Scientist: What is the starting design, and how does it sit?

The target, an alphaproteobacterial DUF3299 domain-containing protein: MNIRTSLGLAAFLLLAGPAVLAQTQGPLKPSESIWKPAPTPPGGVPWQVLESAQEDPRAAKTGAVKPLYPAAVKSLAGKKVKINGYMLPLGKGANQSHFVLLAYPPDCPFHLNPGPQQFIEVKVSSAIPMNYDVRTIEGTLELAGSDGGGVFYKISDGKEM

The starting minibinder: EDEDEDEDEDGGGEESQYHYARRFLRALRRARYDPRARRRAYRLLRRAIRAFKRMVRRERAAQ

Backbone model:
């Protein structure tokens, strides 16, 4: 018994299964809480909703990165939304008009490789100063993933609130 | 194969982060037609995030 589990590995994999490799010690302690995405602003869209989009595995067979948008995400298409996130600058200088809005803090050790559902490409009409704090962006949400370019979410008319 | 070494050494001020961000944008424009450009864009995004994380770390250490 011990040996195998028992190794959910075993049968075939007998190596690593989710439960076997989890080696977690049960419920996480408060100090072991994993970093959370930026909190939802009042009247805004939670990252939990945006993160529910998944990469379509069928598209991946052809080399495309396309989303499977659930209904909650589809209902946001073309609507004005308000989203909290962390700025990753894409331009030079202290003021940014084009940036990535990340779901998780840039110093989070667990989110160095965000998935396409964990960021928004943002352009704002008036440049805003770069900093490391949570930023509140309002604008029209575009579900941009159908063009296959790998960006699931864009806001091109953003403004900071 | 591994692009990570560069990021650890430079500490990269704004110039390193901007360097990766520009390359990310170029790769992203090509990603609609070229799977290699998509993979490269995600790699460059990771490098930009790491460079920015180093900037955050330095800023907090200076306070």
């Amino acid at each position: 018994m011990n040996i195998r589990t028992s190794l959910g590995l075993a049968a075939f994999l007998l190596l690593a299964g989710p439960a076997v490799l989890a080696q977690t010690q049960g419920p996480l302690k408060p100090s072991e809480s994993i970093w959370k995405p930026a909190p939802t602003p009042p009247g805004g869209v939670p990252w939990q909703v945006l993160e529910s989009a998944q990469e379509d595995p069928r598209a991946a067979k052809t080399g495309a990165v396309k989303p499977l948008y659930p209904a909650a995400v589809k209902s946001l298409a073309g609507k004005k939304v308000k989203i909290n996130g962390y700025m990753l600058p894409l331009g030079k200088g202290a003021n940014q008009s084009h940036f990535v809005l990340l779901a998780y803090p840039p110093d989070c050790p667990f989110h160095l490789n965000p998935g396409p559902q964990q960021f928004i490409e943002v352009k704002v009409s008036s440049a805003i100063p770069m900093n490391y704090d949570v930023r509140t962006i309002e604008g029209t949400l575009e579900l941009a993933g159908s063009d296959g370019g790998g960006v699931f979410y864009k806001i091109s008319d953003g403004k900071e609130m | 194969e591994d692009e990570d070494e560069d990021e650890d050494e430079d500490g990269g001020g704004e110039e390193s982060q901007y360097h990766y961000a520009r390359r990310f944008l170029r790769a992203l424009r090509r990603a609609r037609y070229d799977p290699r450009a998509r993979r490269r864009a995600y790699r460059l995004l990771r490098r930009a995030i790491r460079a920015f994380k180093r900037m955050v770390r330095r800023e907090r250490a200076a306070q």

Colleague: Every structure and outcome here is computed rather than measured. Two binder helices lie against the target's strands and loops. The first runs along target Pro89 to Gly93 and reaches the loop around Gly149. The second sets Ile49 and Phe52 against target Leu88 and ends near Tyr132.

Scientist: Take F24A+P35D+A48P+R60L. Phe24 touches target Leu90, Pro35 meets Gly63, Ala48 grazes Leu88, and Arg60 forms a salt bridge with Asp107. Does this variant bind more tightly?

Colleague: No, predicted binding is far weaker, with no reliable placement. Proline may disrupt the second helix, though the edits cannot be separated.

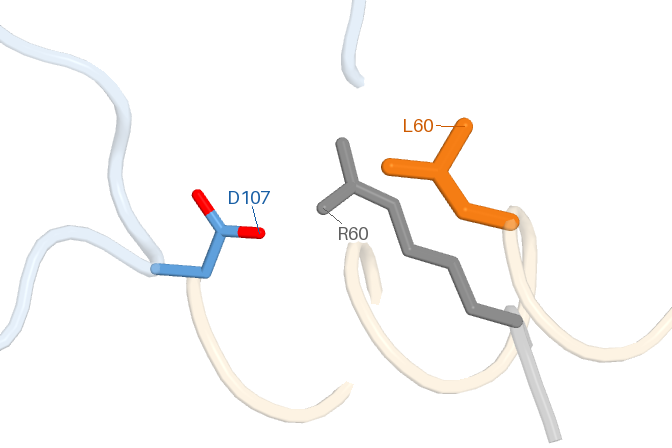
R60L overlaid on the earlier pose near target Asp107, with the old side chain gray, the new orange and target residues blue. The close-ups each come from a single predicted structure, whose polar contacts are dashed; some don't hold up in repeat predictions, and the text doesn't count them.

Scientist: Does F24M, replacing the ring against target Leu90, impair binding?

Colleague: Yes, predicted binding is impaired, and the pose becomes uncertain. Flexible methionine may support the interface less well than a rigid ring.

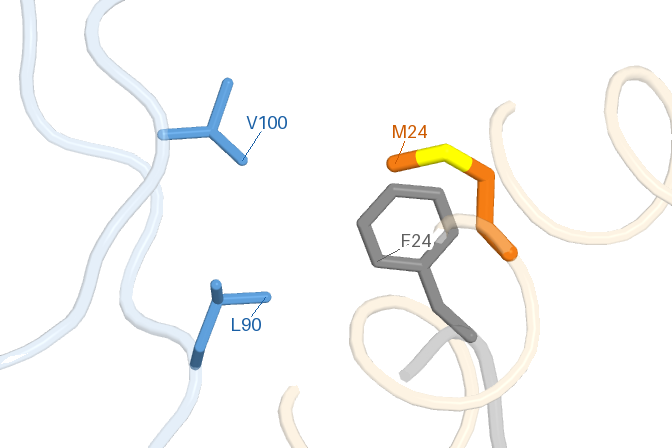
F24M beside target Leu90 and Val100.

Scientist: Val56 rests on target Tyr132. Is binding preserved with V56E?

Colleague: Preserved and greatly improved, by prediction, so this becomes the working design. Glu56 still touches Tyr132, while binder Arg32 and Arg38 gain salt bridges to target Asp147 and Glu55. An acid may suit this edge of the interface, but the local contact doesn't explain the gain.

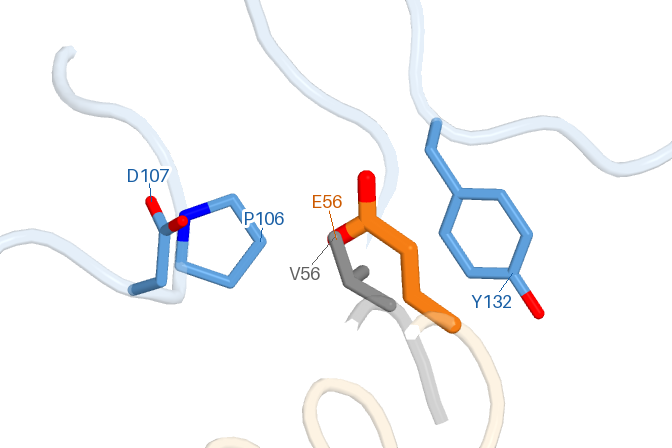
V56E among target Pro106, Asp107 and Tyr132.

Scientist: In F24W+R38Y+L45M+F52A, Phe24 now skims target Val100 and Phe119, Arg38 pairs with Glu55, Leu45 touches Pro114, and Phe52 covers Leu88, Pro89, Met130 and Tyr132. Should binding hold, rise or fall?

Colleague: It is likely to fall sharply, and no dependable complex emerges. Removing both a salt bridge and a large hydrophobic side chain plausibly contributes.

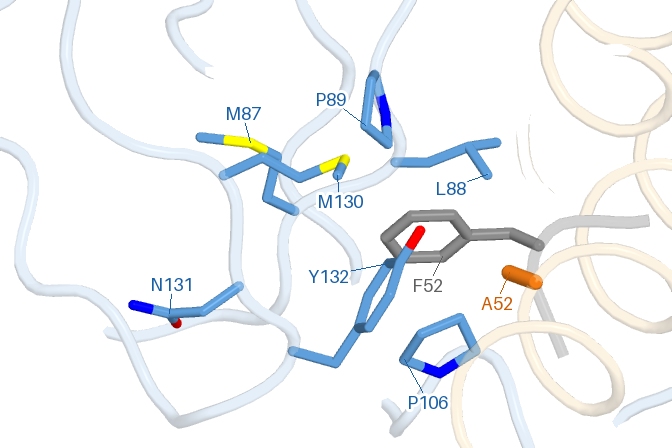
F52A near target Leu88, Pro89, Met130 and Tyr132.

Scientist: Does F52L, at that same target patch, bind more tightly?

Colleague: No, predicted binding is essentially unchanged, and Phe52 stays. Leucine keeps target Leu88 and Tyr132, trading Pro89 and Met130 for Pro106. The ring seems dispensable.

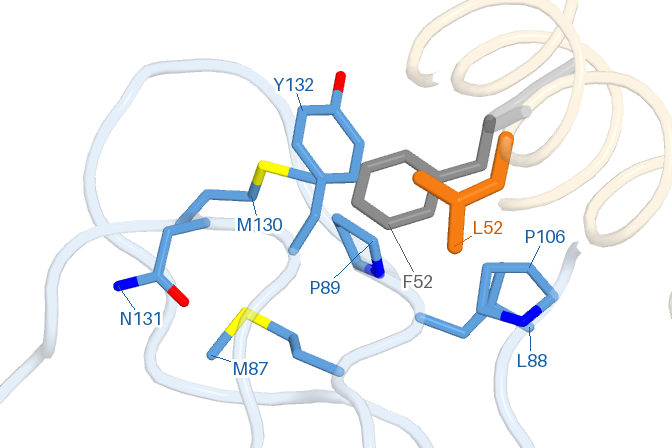
F52L near target Leu88, Pro106 and Tyr132.

Scientist: Consider A21I+F24L+R32Q+F52Y. Ala21 touches target Leu90, Phe24 brushes Phe119, Arg32 pairs with Asp147, and Phe52 covers Leu88. Is binding impaired?

Colleague: Yes, severely in the prediction, with no trustworthy pose. Glutamine gives up the charge and tyrosine brings a hydroxyl to a hydrophobic patch, but neither is isolated.

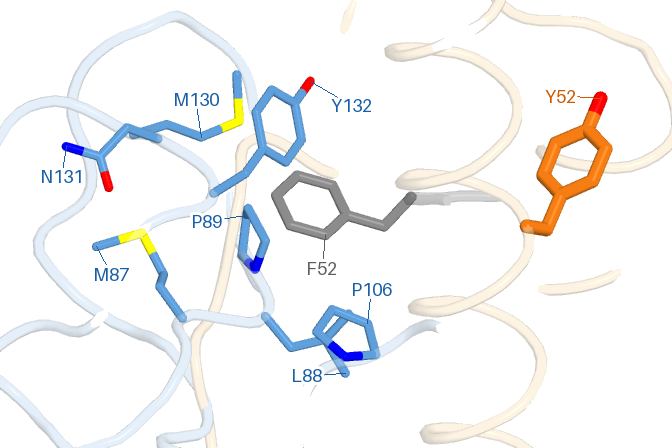
F52Y overlaid on the earlier pose near target Leu88, Met130 and Tyr132.

Scientist: What about G13T+E14M+Y18V+I49L? Gly13 and Glu14 lack steady contacts, Tyr18 lies along target Leu90 to Lys92, and Ile49 meets Leu88, Pro106 and Pro114. Is binding preserved?

Colleague: Preserved and improved in the model, and all four join the working design. Met14 reaches target Pro89, Lys92 and Met130, Val18 adds Pro89, Leu49 keeps the same partners, and Thr13 stays free. Binder Arg22 gains a hydrogen bond to target Leu90's backbone. The first helix may fit more closely, though no single edit earns the credit.

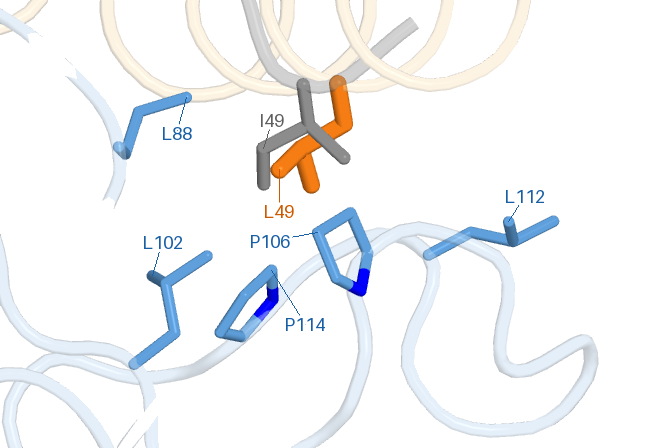
I49L among target Leu88, Pro106 and Pro114.

Scientist: Leu25 sits against target Leu90. Is L25M expected to keep, gain or lose binding?

Colleague: It is likely to keep it, and Leu25 stays. Methionine also reaches target Val100 and Glu121, but small losses elsewhere may offset that.

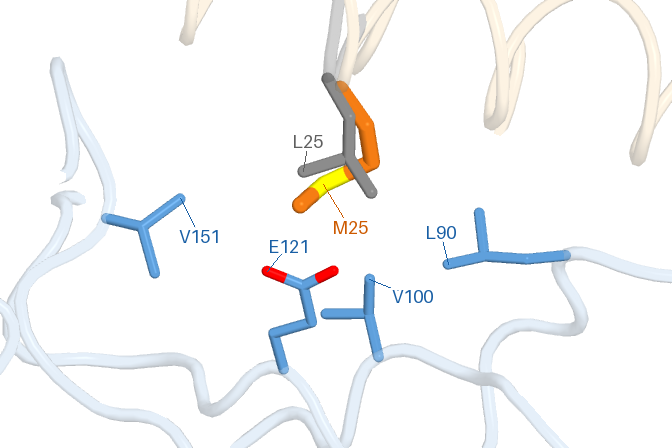
L25M near target Leu90, Val100 and Glu121.

Scientist: Glu15 lies against target Lys92. Does E15L bind more tightly?

Colleague: No, computed binding is much weaker. Leucine still touches Lys92, so the contacts explain little. A negative charge near that lysine may matter, even without a modelled salt bridge.

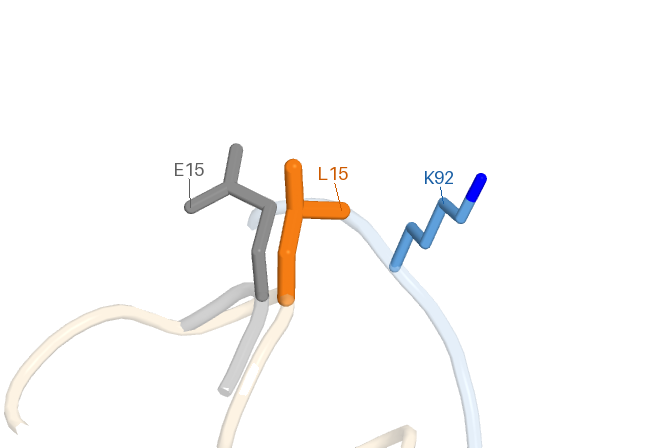
E15L beside target Lys92.

Scientist: Does E15D+L25K+L28W+K53I impair binding? Glu15 touches target Lys92, Leu25 meets Leu90, Leu28 meets Phe119 and Gly150, and Lys53 lies by Asp107.

Colleague: Yes, predicted binding suffers badly, leaving the placement unresolved. Lysine may be ill suited beside target Leu90, and tryptophan may crowd the glycine loop.

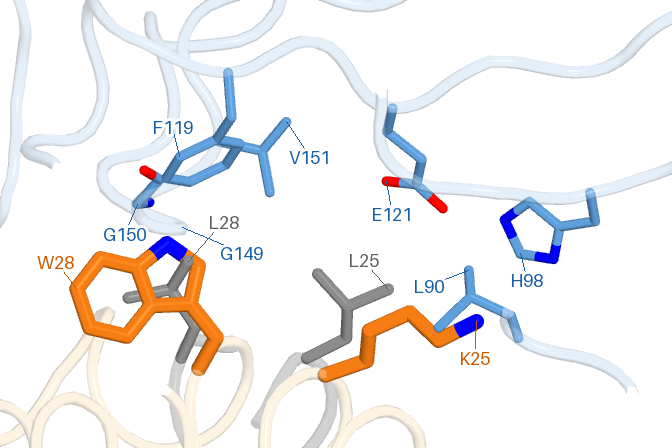
L28W and L25K overlaid on the earlier pose near target Leu90, Phe119 and Gly150.

Scientist: In A21Y+R32N+P35Q+R38V, Ala21 now touches target Leu88, Arg32 lines Gly148 and Gly149, Pro35 meets Gly63, and Arg38 pairs with Glu55. Is binding preserved?

Colleague: No, it is predicted to drop steeply, with no settled pose. Tyrosine may not fit alanine's space, and both arginines' contacts are at stake.

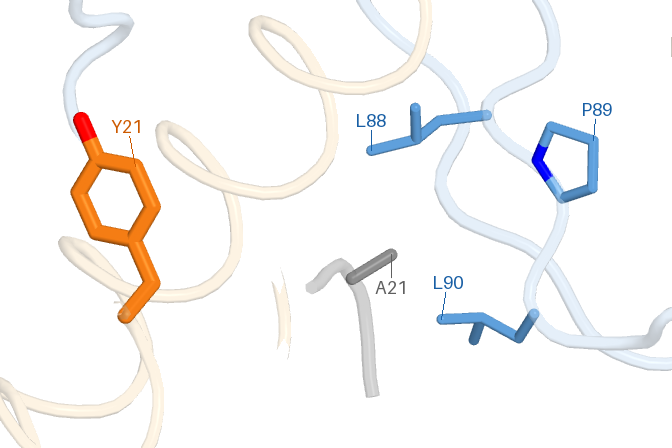
A21Y overlaid on the earlier pose near target Leu88, Pro89 and Leu90.

Scientist: For A21W+R32T+E56W+E59W, Ala21 touches target Leu88, Arg32 lines the glycine loop, and both glutamates meet Tyr132. What is expected?

Colleague: A large loss of binding is likely. The tryptophans touch more, with Trp21 adding target Leu90, Val100 and Leu102. However, Thr32 keeps only Gly148, and binder Gln17 loses its hydrogen bond to target Pro89's backbone. The bulk may displace the first helix.

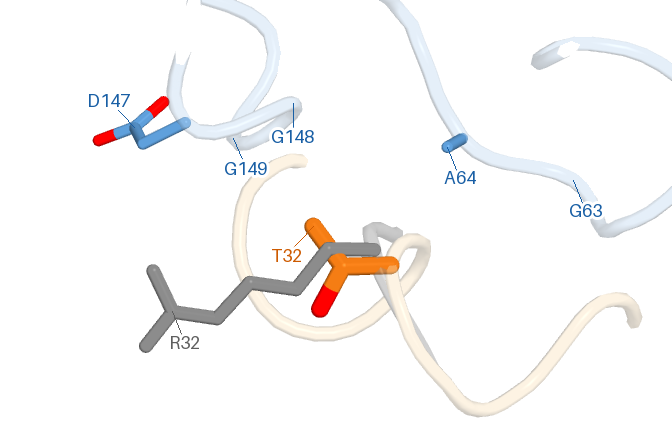
R32T near target Asp147, Gly148 and Gly149.

Scientist: Phe52 now touches target Leu88, Pro89, Pro106, Met130 and Tyr132. Does F52L bind more tightly in this background?

Colleague: Yes, it is predicted to, and it enters the working design. Leucine again touches target Leu88, Pro106 and Tyr132. The contacts don't explain the different outcome, but it may fit better alongside the intervening edits, including nearby Leu49.

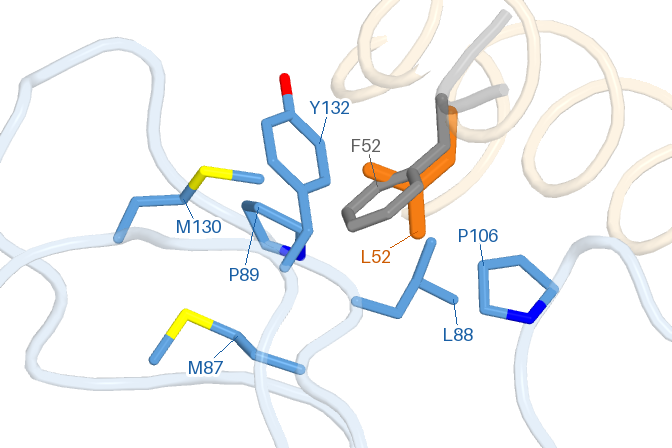
F52L among target Leu88, Pro106 and Tyr132.

Scientist: Glu56 rests on target Tyr132. Does E56D impair binding?

Colleague: No, predicted binding is left intact, and Glu56 stays. Aspartate keeps that contact, suggesting the acid's length matters little.

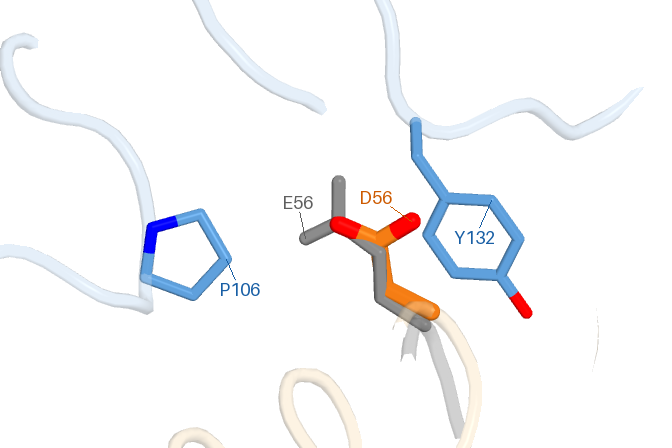
E56D near target Pro106 and Tyr132.

Scientist: Leu45 touches target Pro114. Is binding preserved with L45I?

Colleague: Yes, essentially preserved in the model, and Leu45 stays. Isoleucine also meets Pro114, which apparently accepts either shape.

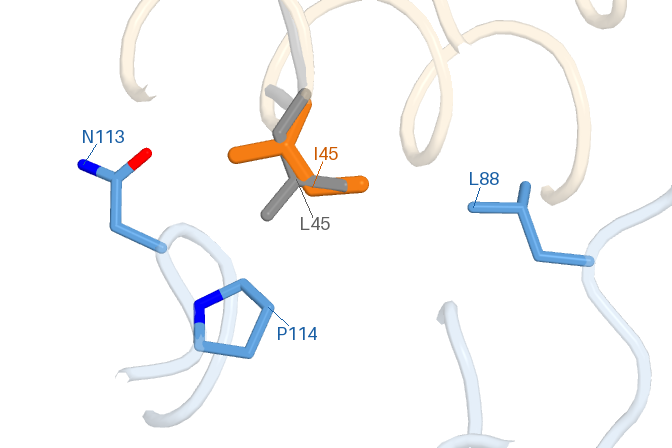
L45I near target Asn113 and Pro114.

Scientist: In M14F+A21Y+R22L+Y42L, Met14 touches target Pro89 and Lys92, Ala21 meets Leu88, Arg22 hydrogen-bonds to Leu90's backbone, and Tyr42 rests on Asn113. Should binding hold, rise or fall?

Colleague: It is likely to fall heavily, and no credible pose appears. Leucine cannot make arginine's hydrogen bond, and the new rings may crowd the first helix.

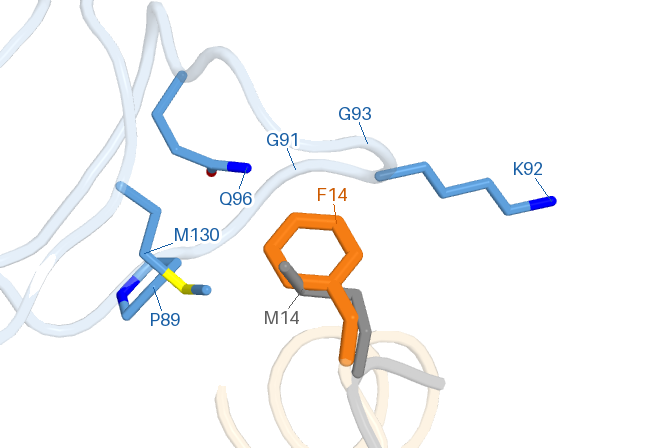
M14F near target Pro89, Lys92 and Met130.

Scientist: Does Y42L alone, replacing the ring on target Asn113, bind more tightly?

Colleague: No, predicted binding is weaker. Leucine only grazes target Asn113 and Pro114, so it probably lacks the reach.

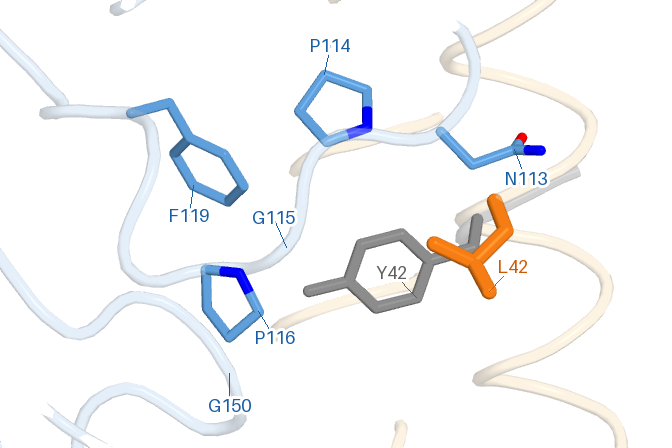
Y42L near target Asn113, Pro114 and Phe119.

Scientist: Does V18A+A21Y+F24Y+P35S impair binding? Val18 spans target Pro89 to Lys92, Ala21 touches Leu88, Phe24 meets Phe119, and Pro35 meets Gly63.

Colleague: Yes, predicted binding is greatly impaired, and the placement is unreliable. Every variant enlarging Ala21 fares poorly, which suggests limited room, although each carries other edits.

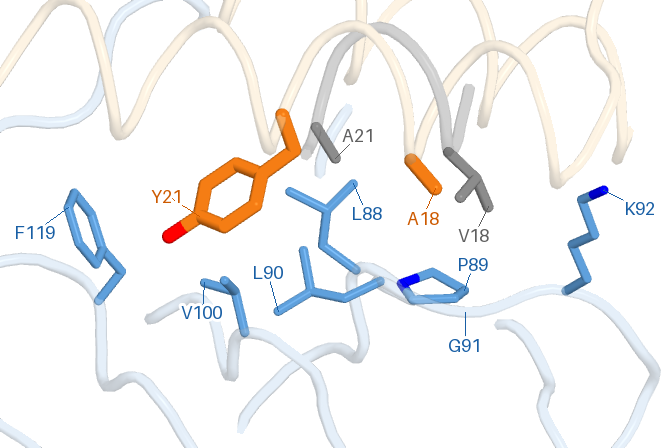
A21Y and V18A near target Leu88, Pro89, Leu90 and Lys92.

Scientist: Which design is best overall?

Colleague: The one carrying G13T+E14M+Y18V+I49L+F52L+V56E, with a confidently modelled interface and far better predicted binding than the start.

Its sequence: EDEDEDEDEDGGTMESQVHYARRFLRALRRARYDPRARRRAYRLLRRALRALKRMERRERAAQ

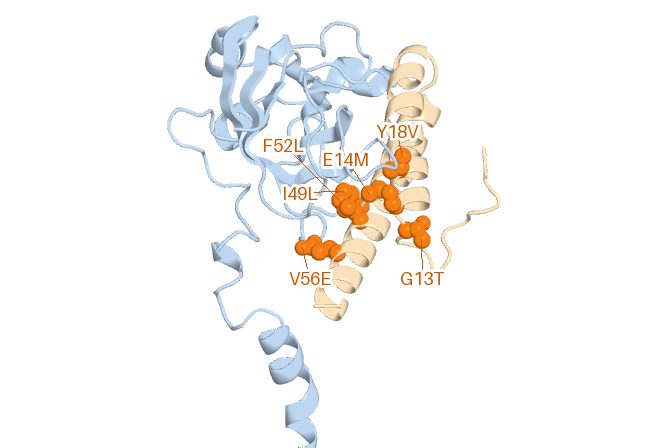
The final complex, target pale blue and binder pale orange, with side chains changed from the start as orange spheres.

Scientist: So what does this target want?

Colleague: The predictions favor hydrophobic side chains along target Leu88 to Lys92, supplied by binder Met14, Val18, a small Ala21 and leucine or methionine at 25, with Gln17 and Arg22 bonding to the target backbone. Binder Leu49 and Leu52 cover target Leu88 and Pro106, and leucine or isoleucine at 45 meets Pro114.

They also favor rings at binder positions 24 and 42, glutamate at 15 near target Lys92, and an acid at 56 beside target Tyr132. Binder Arg32 and Arg38, facing target Asp147 and Glu55, look worth keeping, though neither is changed alone. Avoid leucine at 15 or 42 and methionine at 24, and be wary of bulk at 21 or of adding large rings merely to touch more of the target.